# Designing an antibody Fv against a DUF3349 protein

The target is a DUF3349 domain-containing protein from Pseudomonadaceae.

Target sequence (residues cited without a prefix): MTTPAELHESLLDTFNMLNKAYPDGINERDYFPILALLYEFFSDRNLANLISNITKKDPDLVLNDIYASVSTKKPSDTEIQSIKTHLNKYDFSSICTDD

Starting Fv (heavy chain H: and light chain L:, each numbered sequentially): VH: QVQLVQSGAEVKKPGASVKVSCKASGYTFTNSEISWVRQAPGQGLEWMGVILHGGNTLYAQKLQGRVTMTTDTSTSTAYMELRSLRSDDTAVYYCARRISMGDVVWGQGTTVTVSS VL: DIQMTQSPSSLSASVGDRVTITCRASEDIYVSLSWYQQKPGKAPKLLIYAASKLQTGVPSRFSGSGSGTDFTLTISSLQPEDFATYYCQQRLSGDTFGQGTKLEIK

Modelled complex:
Amino acid sequence: MTTPAELHESLLDTFNMLNKAYPDGINERDYFPILALLYEFFSDRNLANLISNITKKDPDLVLNDIYASVSTKKPSDTEIQSIKTHLNKYDFSSICTDD
Amino acid sequence: QVQLVQSGAEVKKPGASVKVSCKASGYTFTNSEISWVRQAPGQGLEWMGVILHGGNTLYAQKLQGRVTMTTDTSTSTAYMELRSLRSDDTAVYYCARRISMGDVVWGQGTTVTVSS
Amino acid sequence: DIQMTQSPSSLSASVGDRVTITCRASEDIYVSLSWYQQKPGKAPKLLIYAASKLQTGVPSRFSGSGSGTDFTLTISSLQPEDFATYYCQQRLSGDTFGQGTKLEIK
């Protein structure tokens, strides 16, 4: 398990949650639903850096994917809820909250 | 309500520096993205740069080398310093905090006048 | 830097009119575009993000479209409070604004 040196403490909880939930990396099916779930909890650039650290994708490309996840590549509500249910097994609702 | 309150108006001479502050109230300063945007009299909006959570910055190429953006998490305050001022730096300077992709809060603006 | 060109630079319209403002990027920005409204003496207000996503609380008469290099803001039935200056902003690499479009009452 690797903790990136550039992430601030408040982002590390989300980074660790995603690595626990996806120990082999985020698969192609779940990528956009994850972005569509998470965009409300982070600024777009902070989320792009976080996801870039997990996926090794260029952060500028991730940034556009985040925008696409709420527009041209928006997943169904069912797909997003499935991801939320999965991530709740790894403390999503405690980590990504409006408190 | 979330508010960003900026420091007061400044009058500077060419060659001087200015440091504008932007204090958040009603929020802790975690997971922040703070942009700075200026607007010269009668002109459009000009993006100056952004400071991200953790201190990473990206500056407009035109201002690279003259601008520094910082944050102080203990006071929930962001700072923008512009050095080697010229008369065409006269503008209103805004800070803006992006809470999420679709949720942006703006400061009230700080007028900086550069005149000899 | 990515350059953003708006047109027109100004236009006059009447309440109830349909208004269209365009924005062109110097390179492909995919859907990484926002629209802002600004009234004199006020900070800008976000209207649309991700090219077409309406910000919460913004009236449904505002809409955005486009991808790649060509983008459009439409106001379907102009209201008195819509007279303002409108800016597009690319969000892909930096946050470059267009030069603005001033919408005036006829």

Every structure and binding effect here is a computer prediction, not a measurement.

## The heavy-chain loops and target residues 39–46

Q: In the model, do H:H53N and H:R98Q tighten or loosen the complex?

A: They tighten it, and this design becomes the parent sequence. In CDR-H2, H:N53 touches only H8, giving up histidine's hydrogen bonds to H8 and S10 and its contact with L11. In CDR-H3, arginine rested against S43, whereas glutamine hydrogen-bonds to D44's side chain and backbone. Those new bonds may outweigh the losses.

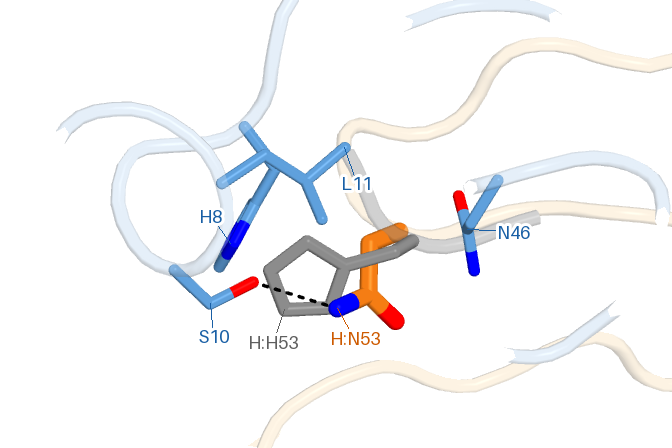
H:H53N near H8, S10, L11 and N46, with the old side chain gray, the new one orange and target residues blue. The close-ups each come from a single predicted structure, whose polar contacts are dashed; only those that persist from model to model count as bonds in the text.

Q: Would H:V50Y and H:I99P be worth keeping?

A: Yes, predicted binding improves, and both join the parent sequence. Valine hardly reached R45, but the larger tyrosine lies against it. H:P99 makes a backbone hydrogen bond with S43, which isoleucine only grazed in the parent sequence. Proline may steady the loop, though either substitution could be responsible.

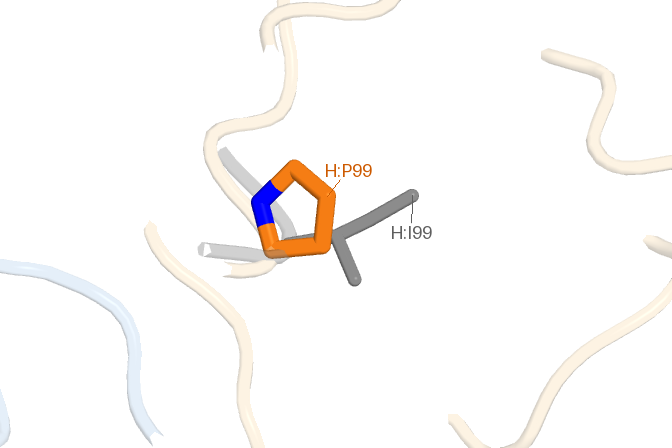
H:I99P, with no target residue near enough to draw.

Q: After H:Y50N, H:N56V, L:G94K and L:D95E, does predicted binding go down?

A: Yes, it goes down, so the parent sequence stays. H:V56 still touches A5, and the two CDR-L3 positions keep their backbone hydrogen bond and salt bridge to R45. The likelier costs are that small H:N50 scarcely reaches R45 and that H:P99 loses its bond to S43.

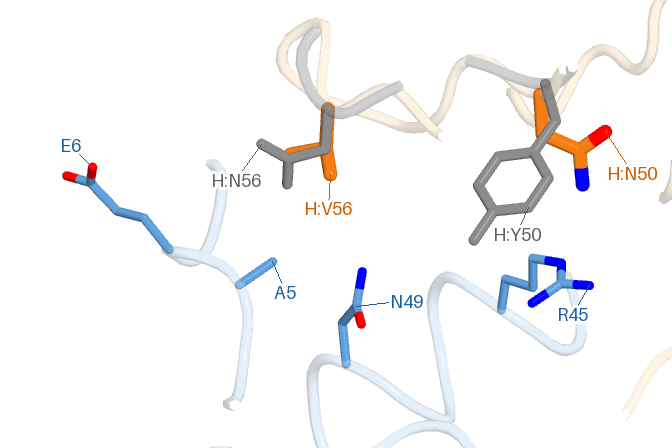
H:N56V and H:Y50N with A5, E6, R45 and N49.

Q: I'm planning to introduce H:P99L and L:V31F. What happens to binding?

A: Predicted binding decreases sharply, and both are dropped. Leucine keeps the backbone bond to S43, but neighboring CDR-H3 residues lose contacts with Y39 and E40. In CDR-L1, phenylalanine leaves valine's place against Y67 and A68 for T72, suggesting the ring is too bulky there.

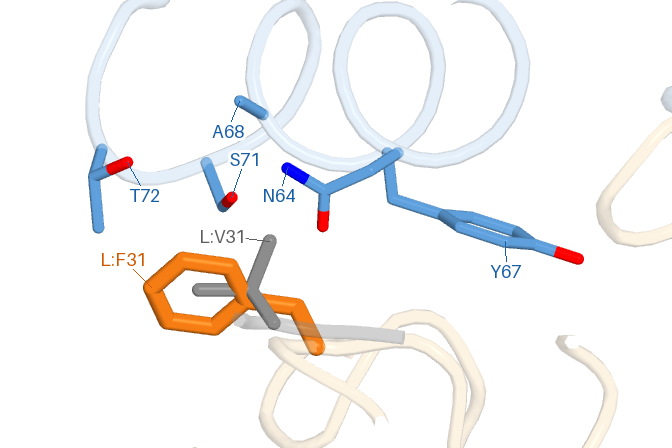
L:V31F with N64, Y67, A68, S71 and T72.

Q: Do H:N31K and H:S100D make a better or a worse binder?

A: A worse one, by prediction, so neither stays. In CDR-H1, lysine still touches F42 but replaces asparagine's hydrogen bonds to the F41 and S43 backbone with bonds from its own backbone to S43 and N46. H:D100 loses serine's bond to the E40 backbone, and its negative charge may be unwelcome beside that glutamate.

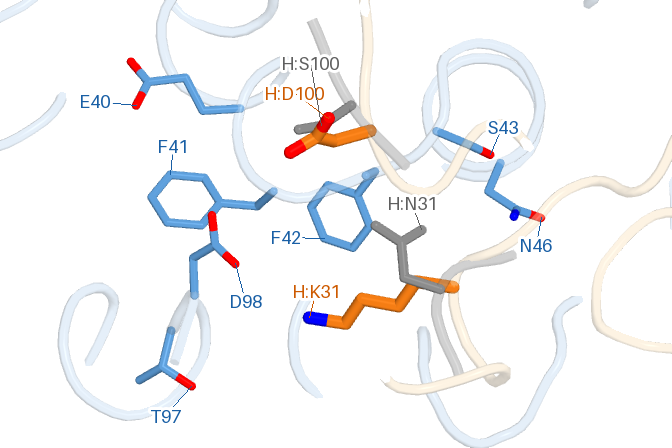
H:N31K and H:S100D with E40, F41, F42, S43, N46, T97 and D98.

Q: Do H:Y50V and H:M101L tighten or loosen the modelled complex?

A: They loosen it and are set aside. Going back to valine removes most of the packing on R45. Branched leucine touches Y39 and D44 but loses methionine's E40 contact and backbone bond with Y39, so both sites may contribute.

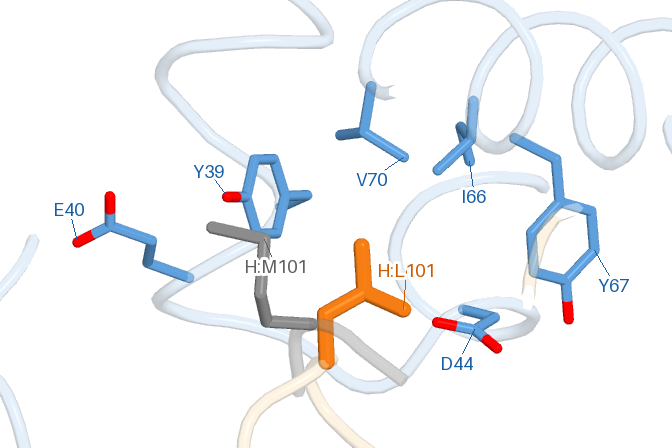
H:M101L with Y39, E40, D44, I66, Y67 and V70.

## The R45 surroundings and the Y67 helix

Q: Would H:L52Y, H:M101K, L:V31L and L:K53V be worth adopting?

A: Yes, predicted binding improves, making this design the parent sequence. H:Y52 extends leucine's R45 contact to N49. H:K101 keeps methionine's contacts and adds a salt bridge to E40. L:L31 holds valine's place on Y67 and A68, while L:V53 in CDR-L2 settles against V70 and S71, where lysine only brushed V70. H:Y50 also gains a hydrogen bond to R45. No single substitution can claim the gain.

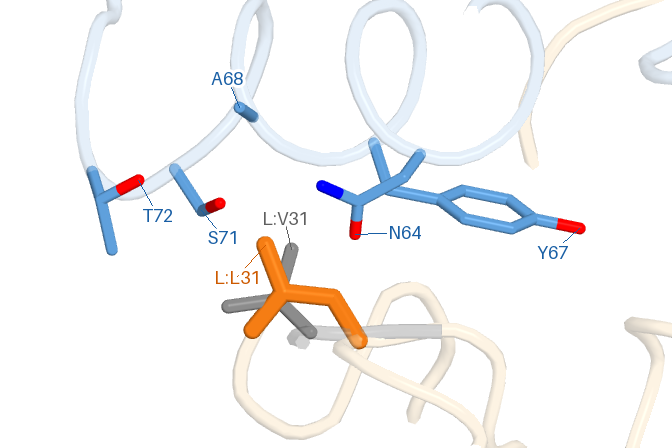
L:V31L with N64, Y67, A68, S71 and T72.

Q: Does predicted binding go down after H:E33R and H:S100G?

A: Yes, steeply, and the design is discarded. The model finds no reliable way to seat it, so its contacts are unknown. H:E33 formed a salt bridge with R45 and a hydrogen bond to S43, and arginine would probably repel R45. Glycine also removes the side chain that touched E40 and F41.

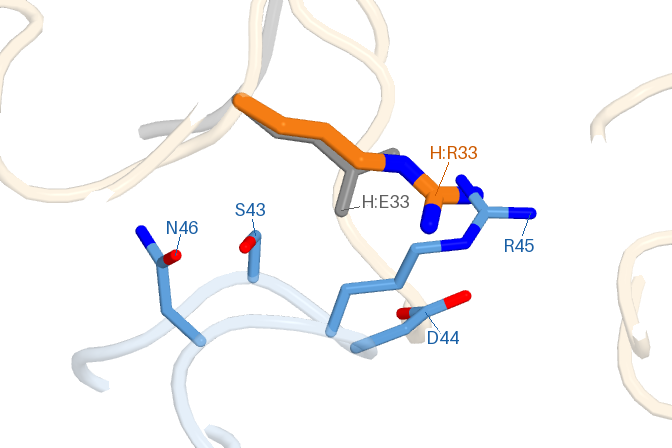
H:E33R, laid onto the earlier design's pose, with S43, D44, R45 and N46.

Q: Suppose I introduce H:Y50H and L:Y49L. What happens?

A: Predicted binding decreases greatly, so the parent sequence stands. Histidine still packs against and hydrogen-bonds to R45. At framework position L:49, leucine touches Y67, where tyrosine only skimmed Y39 and V70. H:N53 loses its bond to N49 and H:S100 its E40 contact, but the contacts don't readily explain so large a drop.

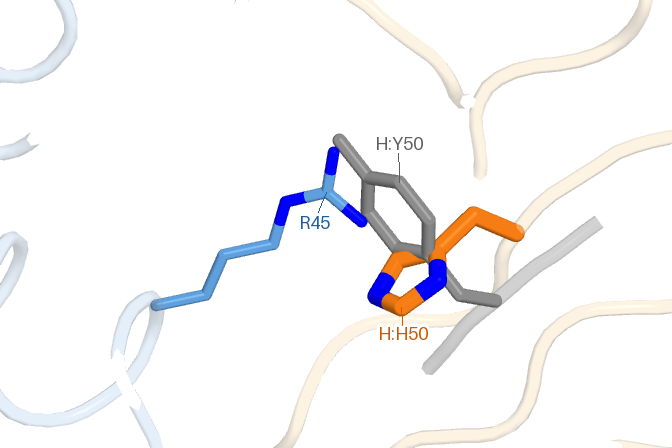
H:Y50H beside R45.

Q: Is the binder better or worse with H:R97K and L:R91N?

A: Worse in the model, and neither is kept. H:97 has no stable target contact with either side chain. In CDR-L3, asparagine touches Y67 but gives up arginine's salt bridge to D44, and the H:E33 bridge to R45 goes too. Pairing with D44 seems worth having a positive charge near R45.

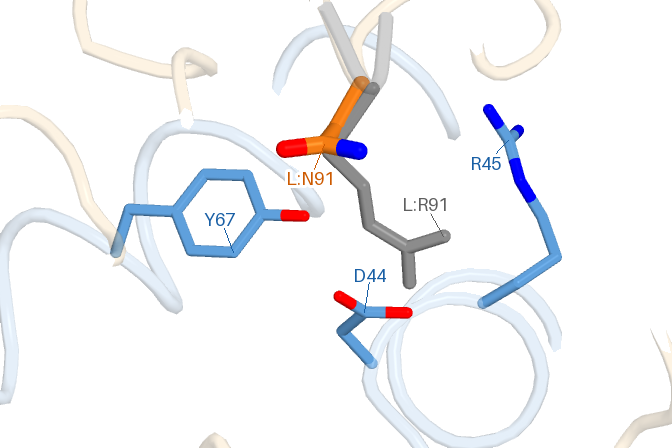
L:R91N with D44, R45 and Y67.

Q: In the model, do H:S100N and L:L31Y tighten or loosen the complex?

A: They loosen it, and both are left behind. Asparagine trades serine's packing on E40 and F41 for an F42 contact and a bond to the E40 backbone. L:Y31, like phenylalanine before it, keeps the backbone bond to N64 but abandons Y67 and A68 for T72, again suggesting a poor fit for rings.

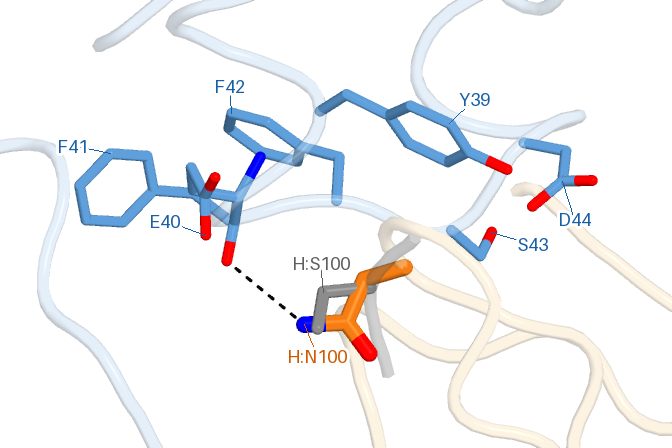
H:S100N with target residues Y39 through D44.

## CDR-H2 and the edges of the interface

Q: Would H:Y50Q and H:N53H be worth keeping?

A: No, predicted binding declines. Glutamine hydrogen-bonds to R45 but lacks tyrosine's packing. In the current parent sequence, H:N53 bonds to N49 and the backbone of E6 and H8, and through its own backbone to N46. Histidine replaces that whole network with a contact to H8, a plausible cost.

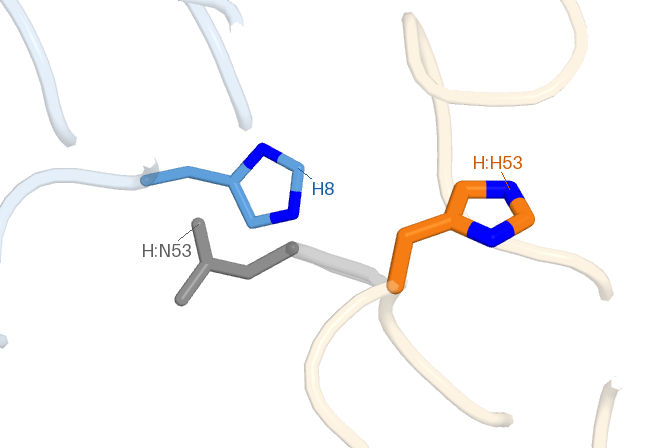
H:N53H beside H8, with the old binder laid onto the new pose.

Q: After H:Y27R and L:S52T, does predicted binding fall?

A: No, it stays about level, and the parent sequence is retained. In CDR-H1, arginine swaps tyrosine's contact with D99 for a hydrogen bond to the D98 backbone. L:T52, like serine, hardly reaches S71. These peripheral positions appear tolerant.

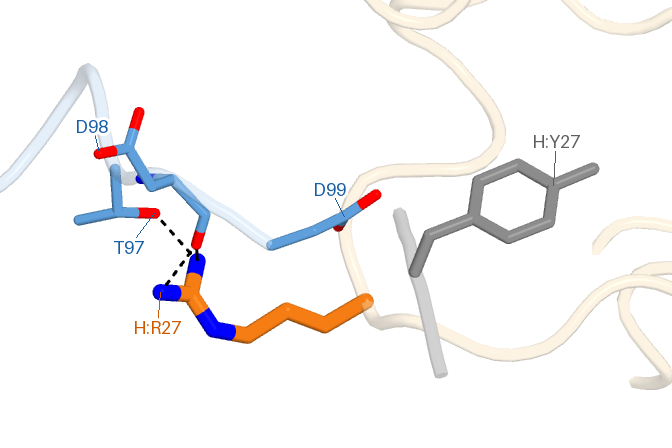
H:Y27R with T97, D98 and D99.

Q: What happens if I introduce H:Y52F, H:N53H, H:Q98N and L:R91S?

A: Predicted binding decreases sharply, and none is adopted. Without the hydroxyl, H:F52 loses N49 and only grazes R45. H:H53 again forfeits asparagine's bonds, shorter H:N98 slips away from S43, and L:S91 exchanges the D44 salt bridge for a hydrogen bond to Y67. Several losses probably add up.

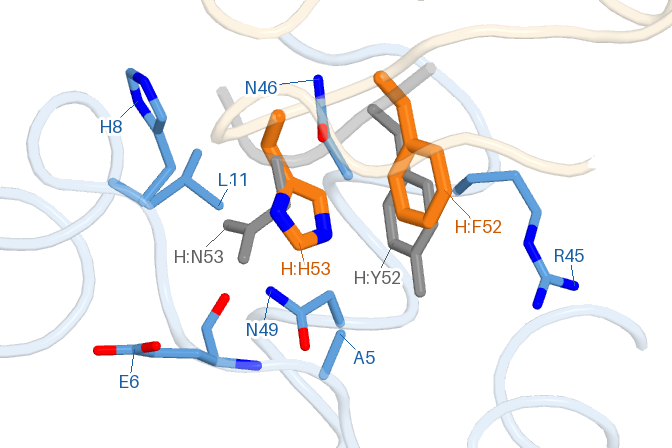
H:N53H and H:Y52F with A5, E6, H8, L11, R45, N46 and N49.

## Light-chain contacts and charged pairs

Q: Do L:Y30S and L:R91P give a better or a worse binder?

A: A worse one in the model, so the parent sequence stays. Serine still touches N64, and proline keeps the backbone bond to R45 while contacting Y67. But proline cannot pair with D44, and, as with L:R91N, the H:E33 bridge to R45 also disappears, which may explain the decline.

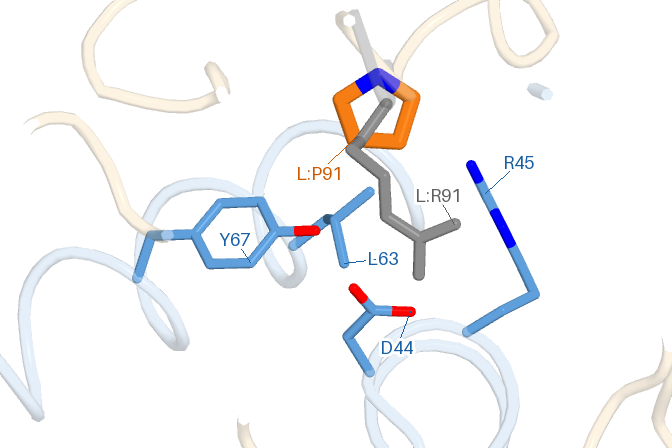
L:R91P with D44, R45, L63 and Y67.

Q: Do H:N53H and L:V53K tighten or loosen the predicted complex?

A: They loosen it, and these reversions are dropped. Histidine once more touches only H8. Lysine loses valine's snug contact with V70 and S71, a patch that seems to suit a compact, nonpolar side chain.

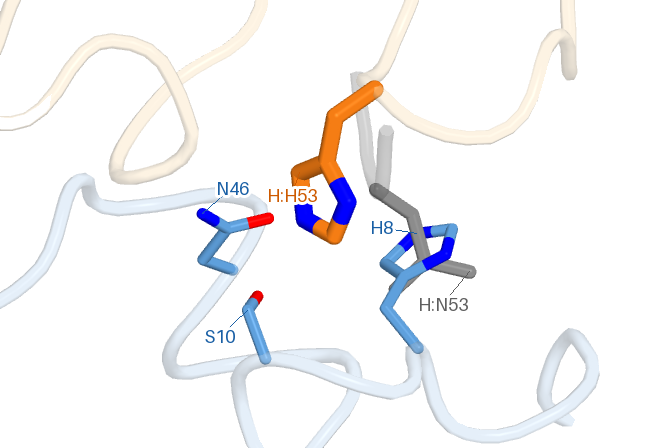
H:N53H with H8, S10 and N46, the old binder laid onto the new pose.

Q: Would H:T28R and H:K101E be worth keeping?

A: Not especially; predicted binding barely changes, so the parent sequence remains. H:R28 rests on D99, which threonine hardly reached. H:E101 loses the E40 salt bridge but keeps its packing and backbone bond with Y39 and picks up V70. The bridge may be dispensable, or the new contacts may compensate.

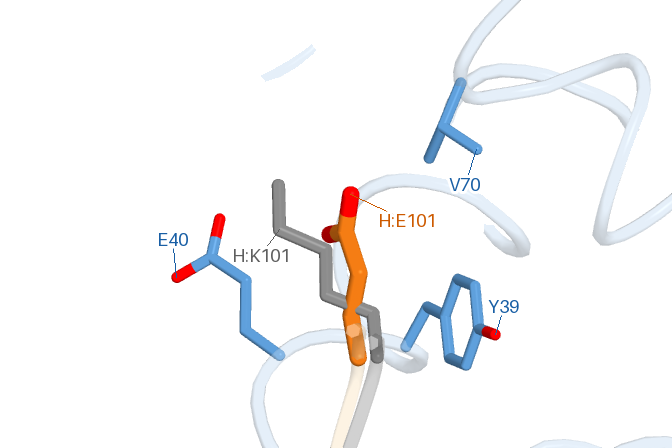
H:K101E with Y39, E40 and V70.

Q: Does predicted binding go down after H:E33Q and L:L31H?

A: Yes, a long way, and neither is kept. Glutamine still hydrogen-bonds to R45, but without a charge it forms no salt bridge, and it loses S43. L:H31 moves from Y67 and A68 to T72, like the other rings. Both changes plausibly hurt.

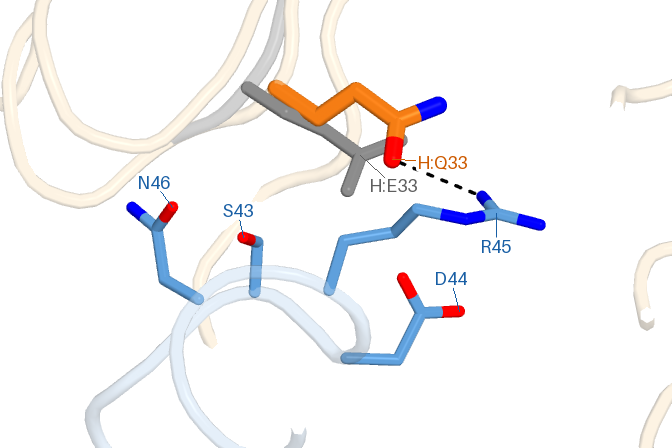
H:E33Q with S43, D44, R45 and N46.

## What this target wants

The best design carries H:V50Y, H:L52Y, H:H53N, H:R98Q, H:I99P, H:M101K, L:V31L and L:K53V. It is predicted to bind far better than the starting Fv, with a confidently modelled interface.

Final sequence: VH: QVQLVQSGAEVKKPGASVKVSCKASGYTFTNSEISWVRQAPGQGLEWMGYIYNGGNTLYAQKLQGRVTMTTDTSTSTAYMELRSLRSDDTAVYYCARQPSKGDVVWGQGTTVTVSS VL: DIQMTQSPSSLSASVGDRVTITCRASEDIYLSLSWYQQKPGKAPKLLIYAASVLQTGVPSRFSGSGSGTDFTLTISSLQPEDFATYYCQQRLSGDTFGQGTKLEIK

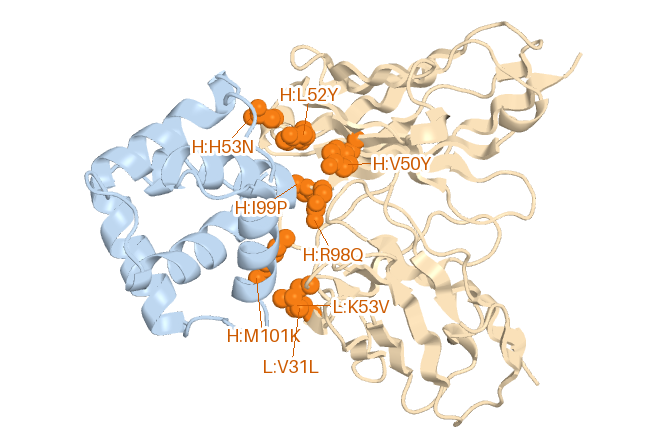
The final complex, target pale blue and binder pale orange, with side chains that differ from the start as orange spheres.

Substitutions always came in groups, so preferences at single positions are inferences. The predictions favor surrounding R45 with acids at H:33 and L:95 and tyrosines at H:50 and H:52, while L:R91 pairs with neighboring D44. They also favor asparagine at H:53 for its hydrogen bonds, and a CDR-H3 with H:Q98, H:P99 and a small H:S100 lying along Y39 to S43. At H:101, keeping the backbone bond with Y39 seems to matter more than charge.

On the Y67 helix, the predictions favor aliphatic side chains: leucine or valine at L:31, and valine at L:53. They argue against rings at L:31, removing or reversing the charge at H:33, replacing L:R91, shrinking H:Y50 and restoring histidine at H:53. The edge positions H:27, H:28 and L:52 appear to leave room for variation.